Client: The target is a thioredoxin from an unclassified Armatimonadota bacterium: MSNPIIQLTTANFKSEVLDNETPILIDFWAPWCGPCRAMKPILAEVAETVAGKARIAQLNVDDEPEIASIFGISSIPTCYLMKGNRALTSFTGVLPPGEVASRILAKVDTV

The starting design is a nanobody, numbered sequentially rather than by an antibody scheme: QVQLQESGGGLVQAGGSLRLSCAAAGRTSGIYAVGWFRQAPGKEREFVGTMQLSDGSTYYADSVKGRFIISRDNAKNTVYLQMNSLKPEDTAVYYCAAVASDDPDAIFTFYWGQGTQVTVSS

The two are predicted to dock like this:
């Protein structure tokens, strides 16, 4: 089963995130950010682990500064877990894939 | 929760002006950022501009910079989009959006309005 990493833009943000009740973890990153490159393989592993329960996305803050501004992004990498229009949890920095998956699943399984 | 309602849309000749309003109702005390987006028929939704309510700072898309101005009236819980020197390519449904800290089970909640139509004839 495929759970491809979604590339978020201003154009698809509403339909992919706000109008979709399936939880989605959004990784805010930029090409100039060295630690951000470590997140991509981590997120690929997390996407496999959470398939069927949550989706994984990335948003390039250089290309989409407007969305990053709304989220108040002050450091990268930063991840937000959204469900519909609600931001459920966030974290900054690189974490191991098991830890990322655990944080997602903890919020997916709460009412 | 917060409800957003846009108004002020309509038909205008190229070169004209319109002022859109976005009225917020409900639990509005937690709103800390607002924005405007637009969507032309058959096209994807695009960014117009944002305002941070804490300091009033604004940021605009290049296509509207210098022509559109976001302002607010705190007494009315209303944000405005003043659109000047309108062009036919500004024709779209305009949506306001807001981000609020109004749900104890969430870090923030993102709200969209229902949209108001702006039509600019050549």
């Amino acid at each position: 089963m495929s759970n491809p990493i979604i590339q978020l833009t201003t154009a698809n943000f509403k339909s992919e995130v706000l109008d979709n009740e399936t939880p989605i973890l959004i990784d805010f990153w930029a090409p100039w950010c060295g630690p951000c490159r470590a997140m991509k393989p981590i997120l690929a592993e997390v996407a496999e682990t959470v398939a069927g329960k949550a989706r994984i996305a990335q948003l390039n803050v250089d290309d989409e500064p407007e969305i990053a501004s709304i989220f108040g992004i002050s450091s990268i990498p930063t991840c937000y877990l959204m469900k519909g229009n609600r931001a459920l949890t966030s974290f900054t920095g690189v974490l191991p894939p098991g830890e990322v998956a655990s944080r997602i699943l903890a919020k997916v399984d709460t009412v | 929760q917060v409800q957003l309602q846009e108004s002020g849309g309509g038909l205008v000749q190229a070169g004209g002006s319109l002022r859109l309003s976005c009225a917020a109702a409900g639990r509005t005390s937690g709103i800390y950022a607002v924005g405007w987006f637009r969507q032309a028929p058959g096209k994807e939704r695009e960014f117009v501009g944002t305002m941070q309510l804490s300091d009033g700072s604004t940021y605009y898309a290049d296509s509207v910079k210098g022509r559109f101005i976001i302002s607010r009236d705190n007494a009315k819980n209303t944000v405005y989009l003043q659109m000047n020197s309108l062009k036919p390519e500004d024709t779209a449904v305009y949506y306001c959006a807001a981000v609020a800290s109004d749900d104890p089970d969430a870090i923030f909640t993102f709200y969209w309005g229902q949209g108001t139509q702006v039509t600019v004839s050549s």

How does it sit?

Consultant: Every structure and binding outcome here comes from computation, not measurement. The binder's CDR3 lies along a target strand, pairing backbones with A87 and the adjoining loop residue N85. Framework and CDR2 residues cover target helices around K14, L18, E66 and I70.

Client: The first step is V99→L in CDR3, where valine only grazes target I70.

Consultant: The predicted effect is positive. Leucine rests against I70, and binder T50, Q52 and Y59 gain contacts with target S69. The longer side chain probably fills a gap. This becomes the baseline, the best design so far, on which the next replacement is made.

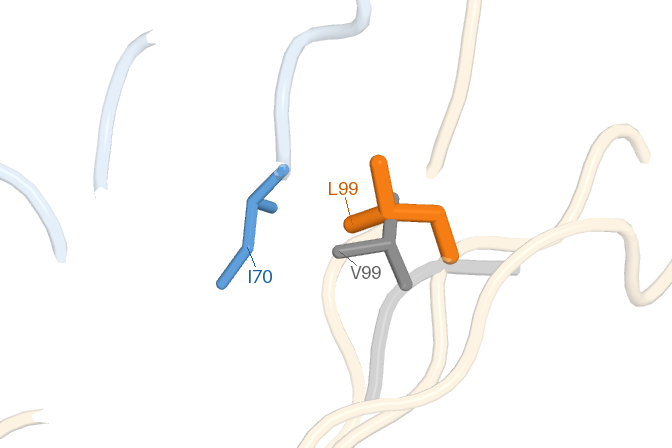
V99→L beside target I70, with the old side chain gray, the new one orange and target residues blue. Only one of the repeated predictions is pictured each time, with dashes for its possible hydrogen bonds; only those that persist from model to model count as bonds in the text.

Client: What about F110→L? This CDR3 ring touches target L18, I70 and N85, while its backbone hydrogen-bonds to N85.

Consultant: Predicted affinity decreases sharply, so phenylalanine stays. Leucine keeps the hydrogen bonds and the L18 contact but no longer nestles against I70 or N85. It seems too small to span the site.

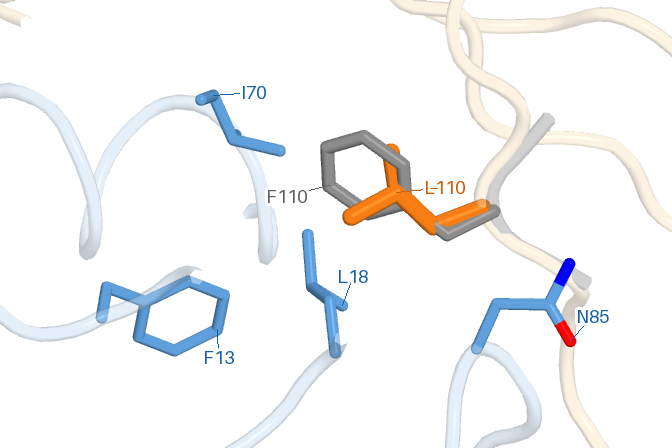
F110→L with target F13, L18, I70 and N85.

Client: In CDR3, D103 forms a salt bridge with target R86. What does D103→G do?

Consultant: It is predicted to weaken binding and is dropped. Glycine makes no lasting target contact. Losing the charge pair is the likely cost, though a floppier loop could contribute.

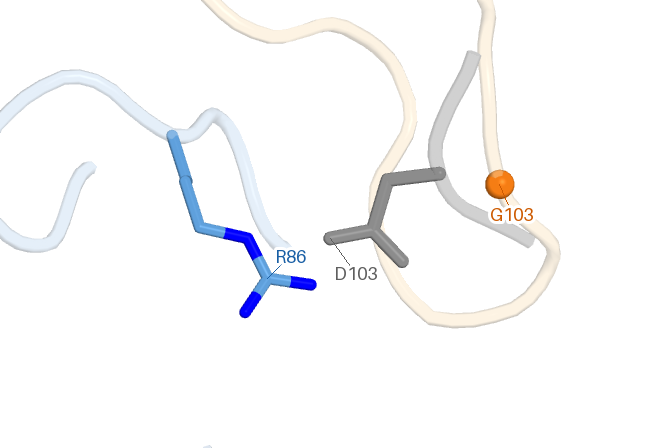
D103→G with target R86.

Client: And F110→Y, replacing the ring that lies against target L18, I70 and N85?

Consultant: That is far inferior by the score, and the baseline stands. The variant has no reliably predicted placement, so its contacts cannot be read. Possibly the added hydroxyl fits poorly among nonpolar neighbours.

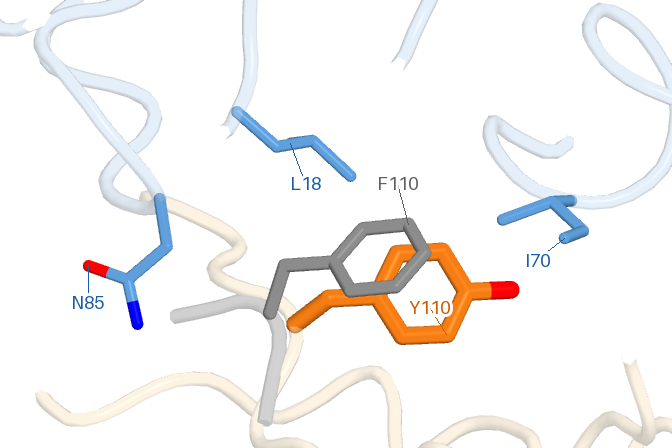
F110→Y overlaid on the baseline's pose, with target L18, I70 and N85.

Client: Y32→R changes a CDR1 residue that has no consistent contact with the target.

Consultant: Predicted affinity increases, and R32 joins the baseline. Arginine hydrogen-bonds to the backbone of target F71, presumably because its long, flexible chain brings a donor within reach. Binder Q52 gains a bond to the target's I70 backbone, while T50 trades its bond with S69 for simple contact.

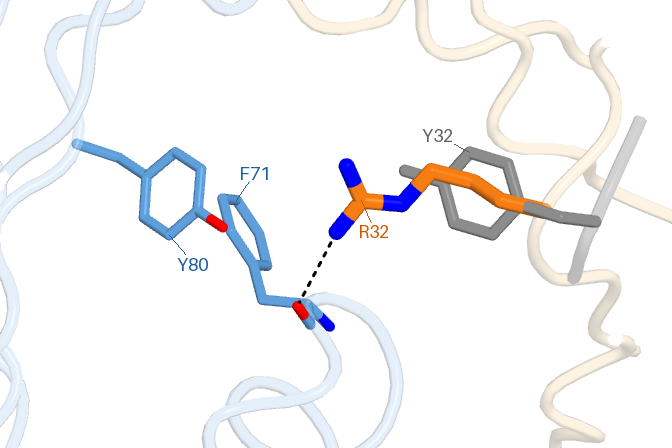
Y32→R with target F71 and Y80.

Client: How about F108→G? That CDR3 ring sits among target F71, Y80, M82 and A87, and its backbone pairs with A87.

Consultant: The predicted effect is negative, so it is set aside. Only the backbone pairing survives at that position. Binder A33 and L99 gain contacts while F47, Q52 and Y59 lose some, suggesting that the interface shifts without making up for the missing ring.

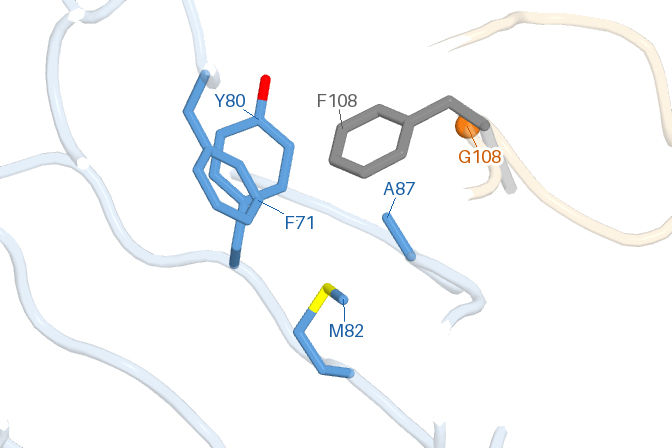
F108→G with target F71, Y80, M82 and A87.

Client: Next is F110→W, again at the ring touching target L18, I70 and N85.

Consultant: This is predicted to strengthen binding greatly and is carried forward. Tryptophan keeps those contacts and the backbone bonds, and also reaches target F13. Binder R32 gains a hydrogen bond to target Y80. The broader ring system probably fills the hydrophobic site better, without tyrosine's protruding hydroxyl.

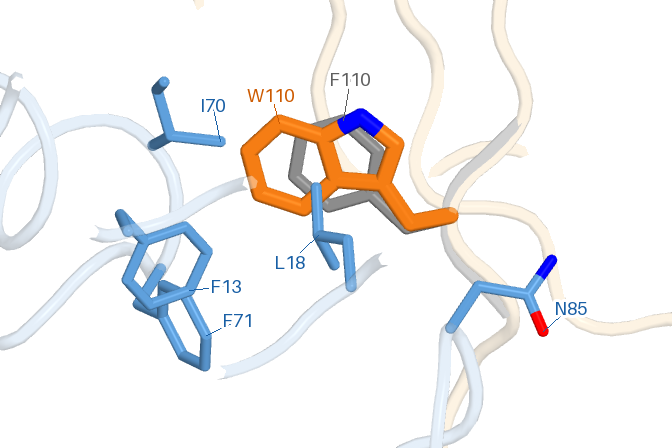
F110→W with target F13, L18, I70, F71 and N85.

Client: What happens with F108→I, where phenylalanine meets target F71, Y80, M82 and A87?

Consultant: It is inferior by the score, and F108 remains. Isoleucine keeps the Y80 contact and the A87 backbone pairing but misses F71 and M82, and binder R32 loses its hydrogen bonds to the target. Being hydrophobic is apparently not enough without the ring's reach and flat shape.

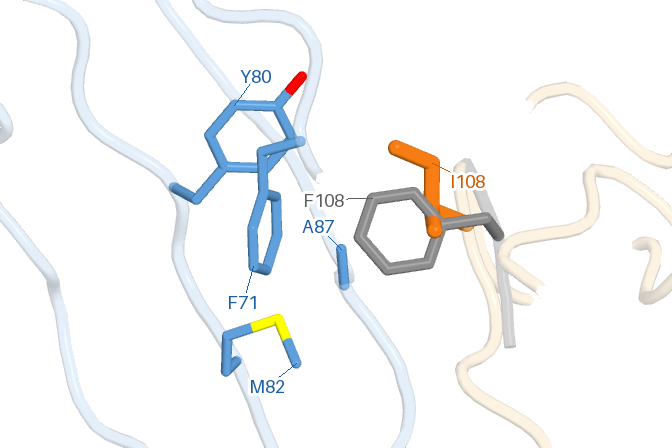
F108→I with target F71, Y80, M82 and A87.

Client: In CDR2, Y59 lies over target P65, E66 and S69. How does Y59→K fare?

Consultant: The predicted effect is strongly negative, so tyrosine is kept. Lysine touches only S69 and forms no salt bridge with E66, despite the opposite charge. This stretch of helix seems to favor a broad ring lying against it.

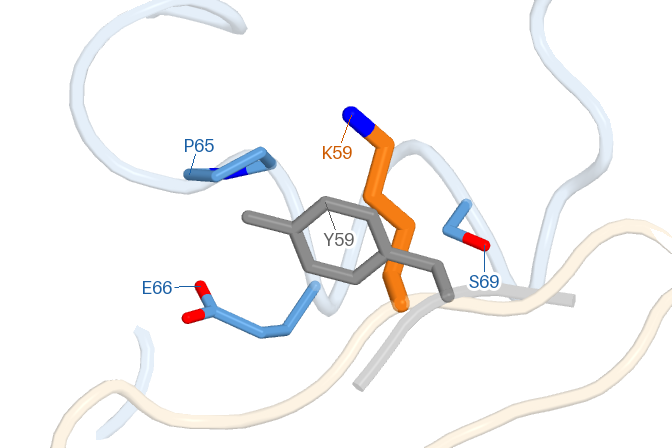
Y59→K with target P65, E66 and S69.

Client: Now W110→T. Tryptophan contacts target F13, L18, I70 and N85.

Consultant: Predicted affinity decreases steeply, and W110 stays. Threonine keeps the backbone bonds and adds a hydrogen bond to the N85 backbone, but loses the hydrophobic contacts. Binder R45 and W112 also leave target K14. An extra polar bond seems a poor exchange for filling this site.

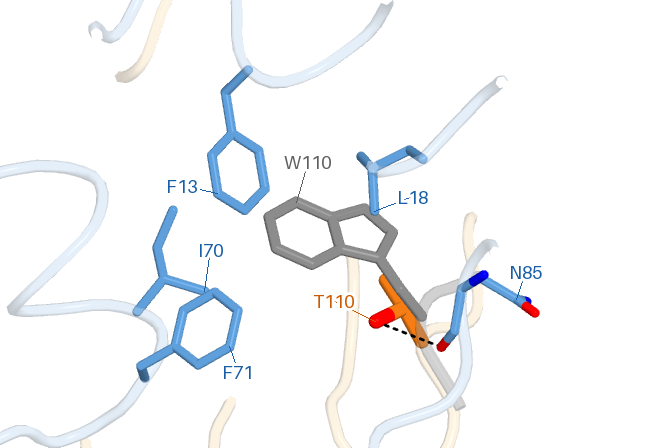
W110→T with target F13, L18, I70, F71 and N85.

Client: Leucine at binder position 99 rests against target I70. What about L99→Y?

Consultant: That is predicted to weaken binding considerably and is not adopted. Tyrosine still touches I70, but binder R32 loses its bond to target Y80, and Q52 its bond to the I70 backbone. The bulky ring may nudge neighbouring loops out of place.

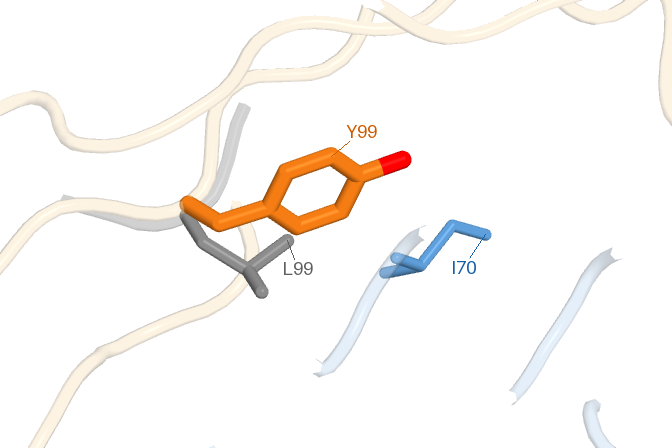
L99→Y with target I70.

Client: And R32→K? Arginine hydrogen-bonds to target Y80 and the F71 backbone.

Consultant: The predicted effect is about neutral, so the baseline retains arginine. Lysine keeps the F71 bond and loses the one to Y80. That suggests a long donor reaching the backbone is enough, and the Y80 bond alone matters little.

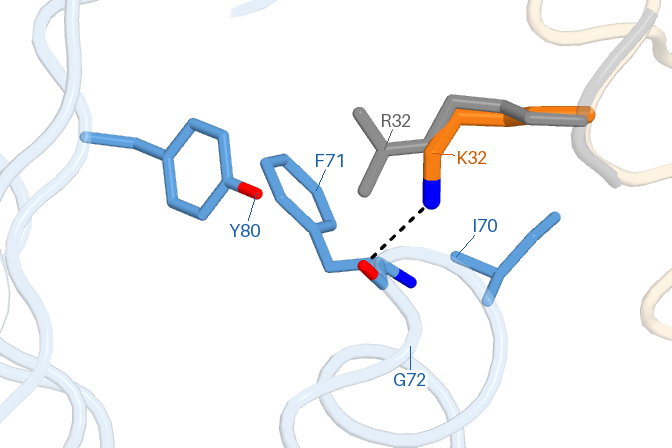
R32→K with target I70, F71, G72 and Y80.

Client: T50→V alters a CDR2 residue in contact with target S69 and I70.

Consultant: Predicted affinity is essentially unchanged, and T50 stays. Valine has nearly the same shape and touches the same residues, so threonine's hydroxyl looks dispensable.

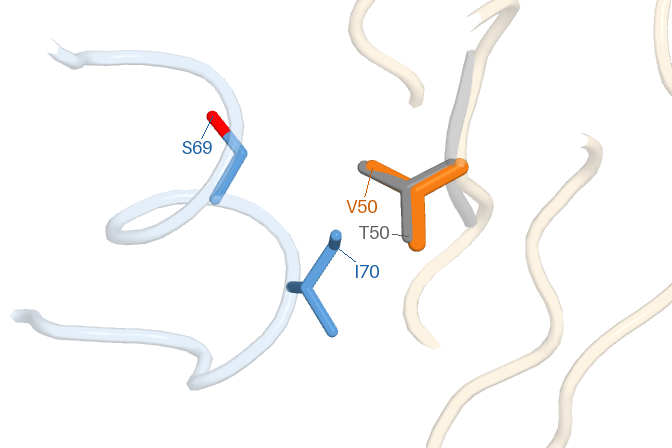
T50→V with target S69 and I70.

Client: What of I107→P? This CDR3 isoleucine touches target Y80, A87, L88, T89 and S90, and pairs backbones with A87.

Consultant: The two are comparable by the score, and isoleucine remains. Proline, which has no backbone NH, loses the A87 hydrogen bond, as well as the S90 contact, but keeps the rest. Its rigidity may compensate, though the contacts don't show that.

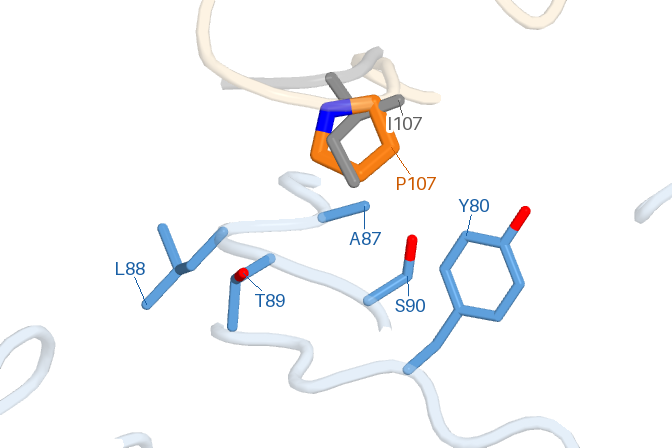
I107→P with target Y80, A87, L88, T89 and S90.

Client: L99→V swaps the leucine against target I70 for the starting residue.

Consultant: Predicted affinity decreases markedly, so leucine holds its place. Valine still reaches I70, but binder R32, T50 and Q52 lose contacts with target Y80, S69 and I70, respectively. The effect exceeds that of the opposite replacement earlier, perhaps because the interface now depends more on leucine's support.

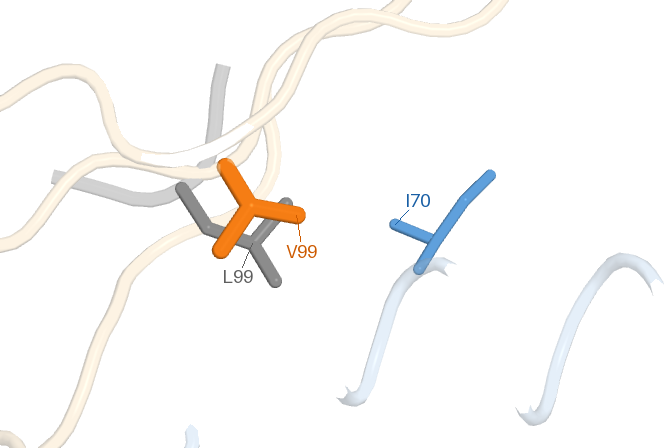
L99→V with target I70.

Client: How about F108→Q, at the ring lying among target F71, Y80, M82 and A87?

Consultant: It is far inferior by the score and is discarded. Glutamine preserves only the A87 backbone pairing, and binder R32 loses its bond to Y80. A polar amide in this nonpolar patch may cost even more than leaving it empty.

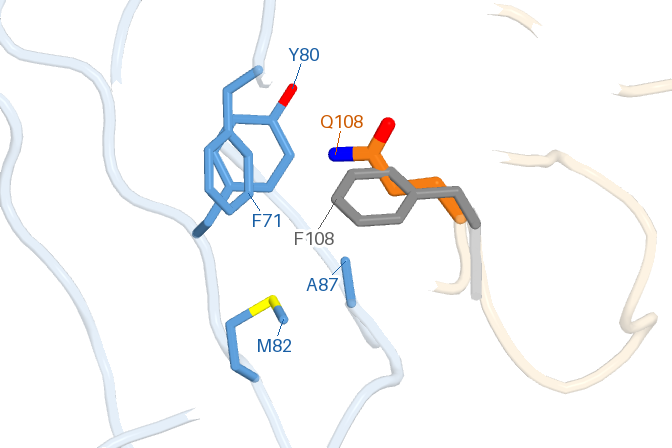
F108→Q with target F71, Y80, M82 and A87.

Client: And Y59→S, where tyrosine covers target P65, E66 and S69?

Consultant: The predicted effect is negative, and Y59 stays. Serine merely brushes S69, and although binder T50 regains a hydrogen bond there, P65 and E66 lose their contact with this position. As with lysine, the missing ring is the likely cause.

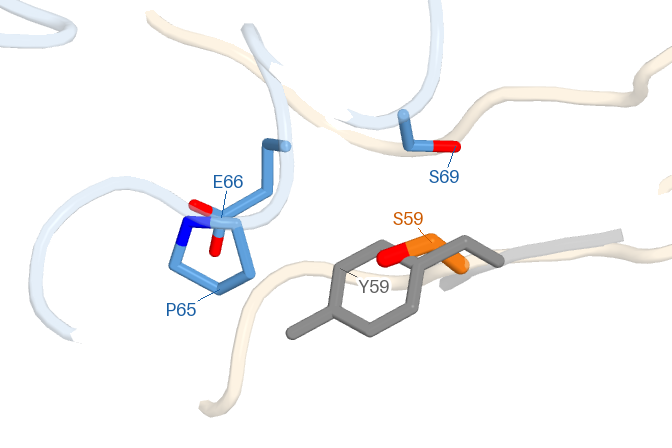
Y59→S with target P65, E66 and S69.

Client: Which design comes out best overall?

Consultant: The one combining V99→L, Y32→R and F110→W. It is far superior to the start by the score, and its interface is predicted with confidence: QVQLQESGGGLVQAGGSLRLSCAAAGRTSGIRAVGWFRQAPGKEREFVGTMQLSDGSTYYADSVKGRFIISRDNAKNTVYLQMNSLKPEDTAVYYCAALASDDPDAIFTWYWGQGTQVTVSS

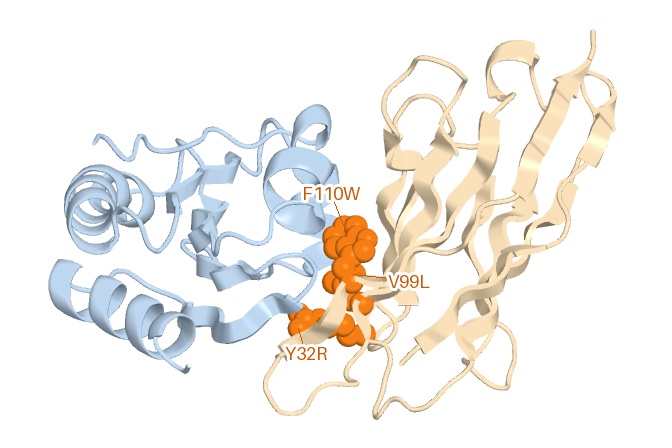
The final complex, with the target pale blue, the binder pale orange and side chains that differ from the start as orange spheres.

Client: So what does this target want from a binder?

Consultant: The predictions favor a CDR3 that pairs backbones with target N85 and A87 while placing aromatic rings in the hydrophobic sites alongside. Binder position 110 does best with tryptophan, reaching target F13, L18 and I70, and 108 with phenylalanine, against target F71, Y80 and M82. Leucine at 99 suits the space beside target I70.

Around that core, they favor tyrosine at binder 59 over the target's P65–S69 helix, aspartate at 103 opposite target R86, and arginine or lysine at 32 for the target's F71 backbone. Binder position 50 tolerates valine, and 107 proline.

The replacements to avoid, by these predictions, are smaller or polar side chains at binder 108 and 110, tyrosine at 110, valine or tyrosine at 99, and losing the ring at 59 or the acid at 103.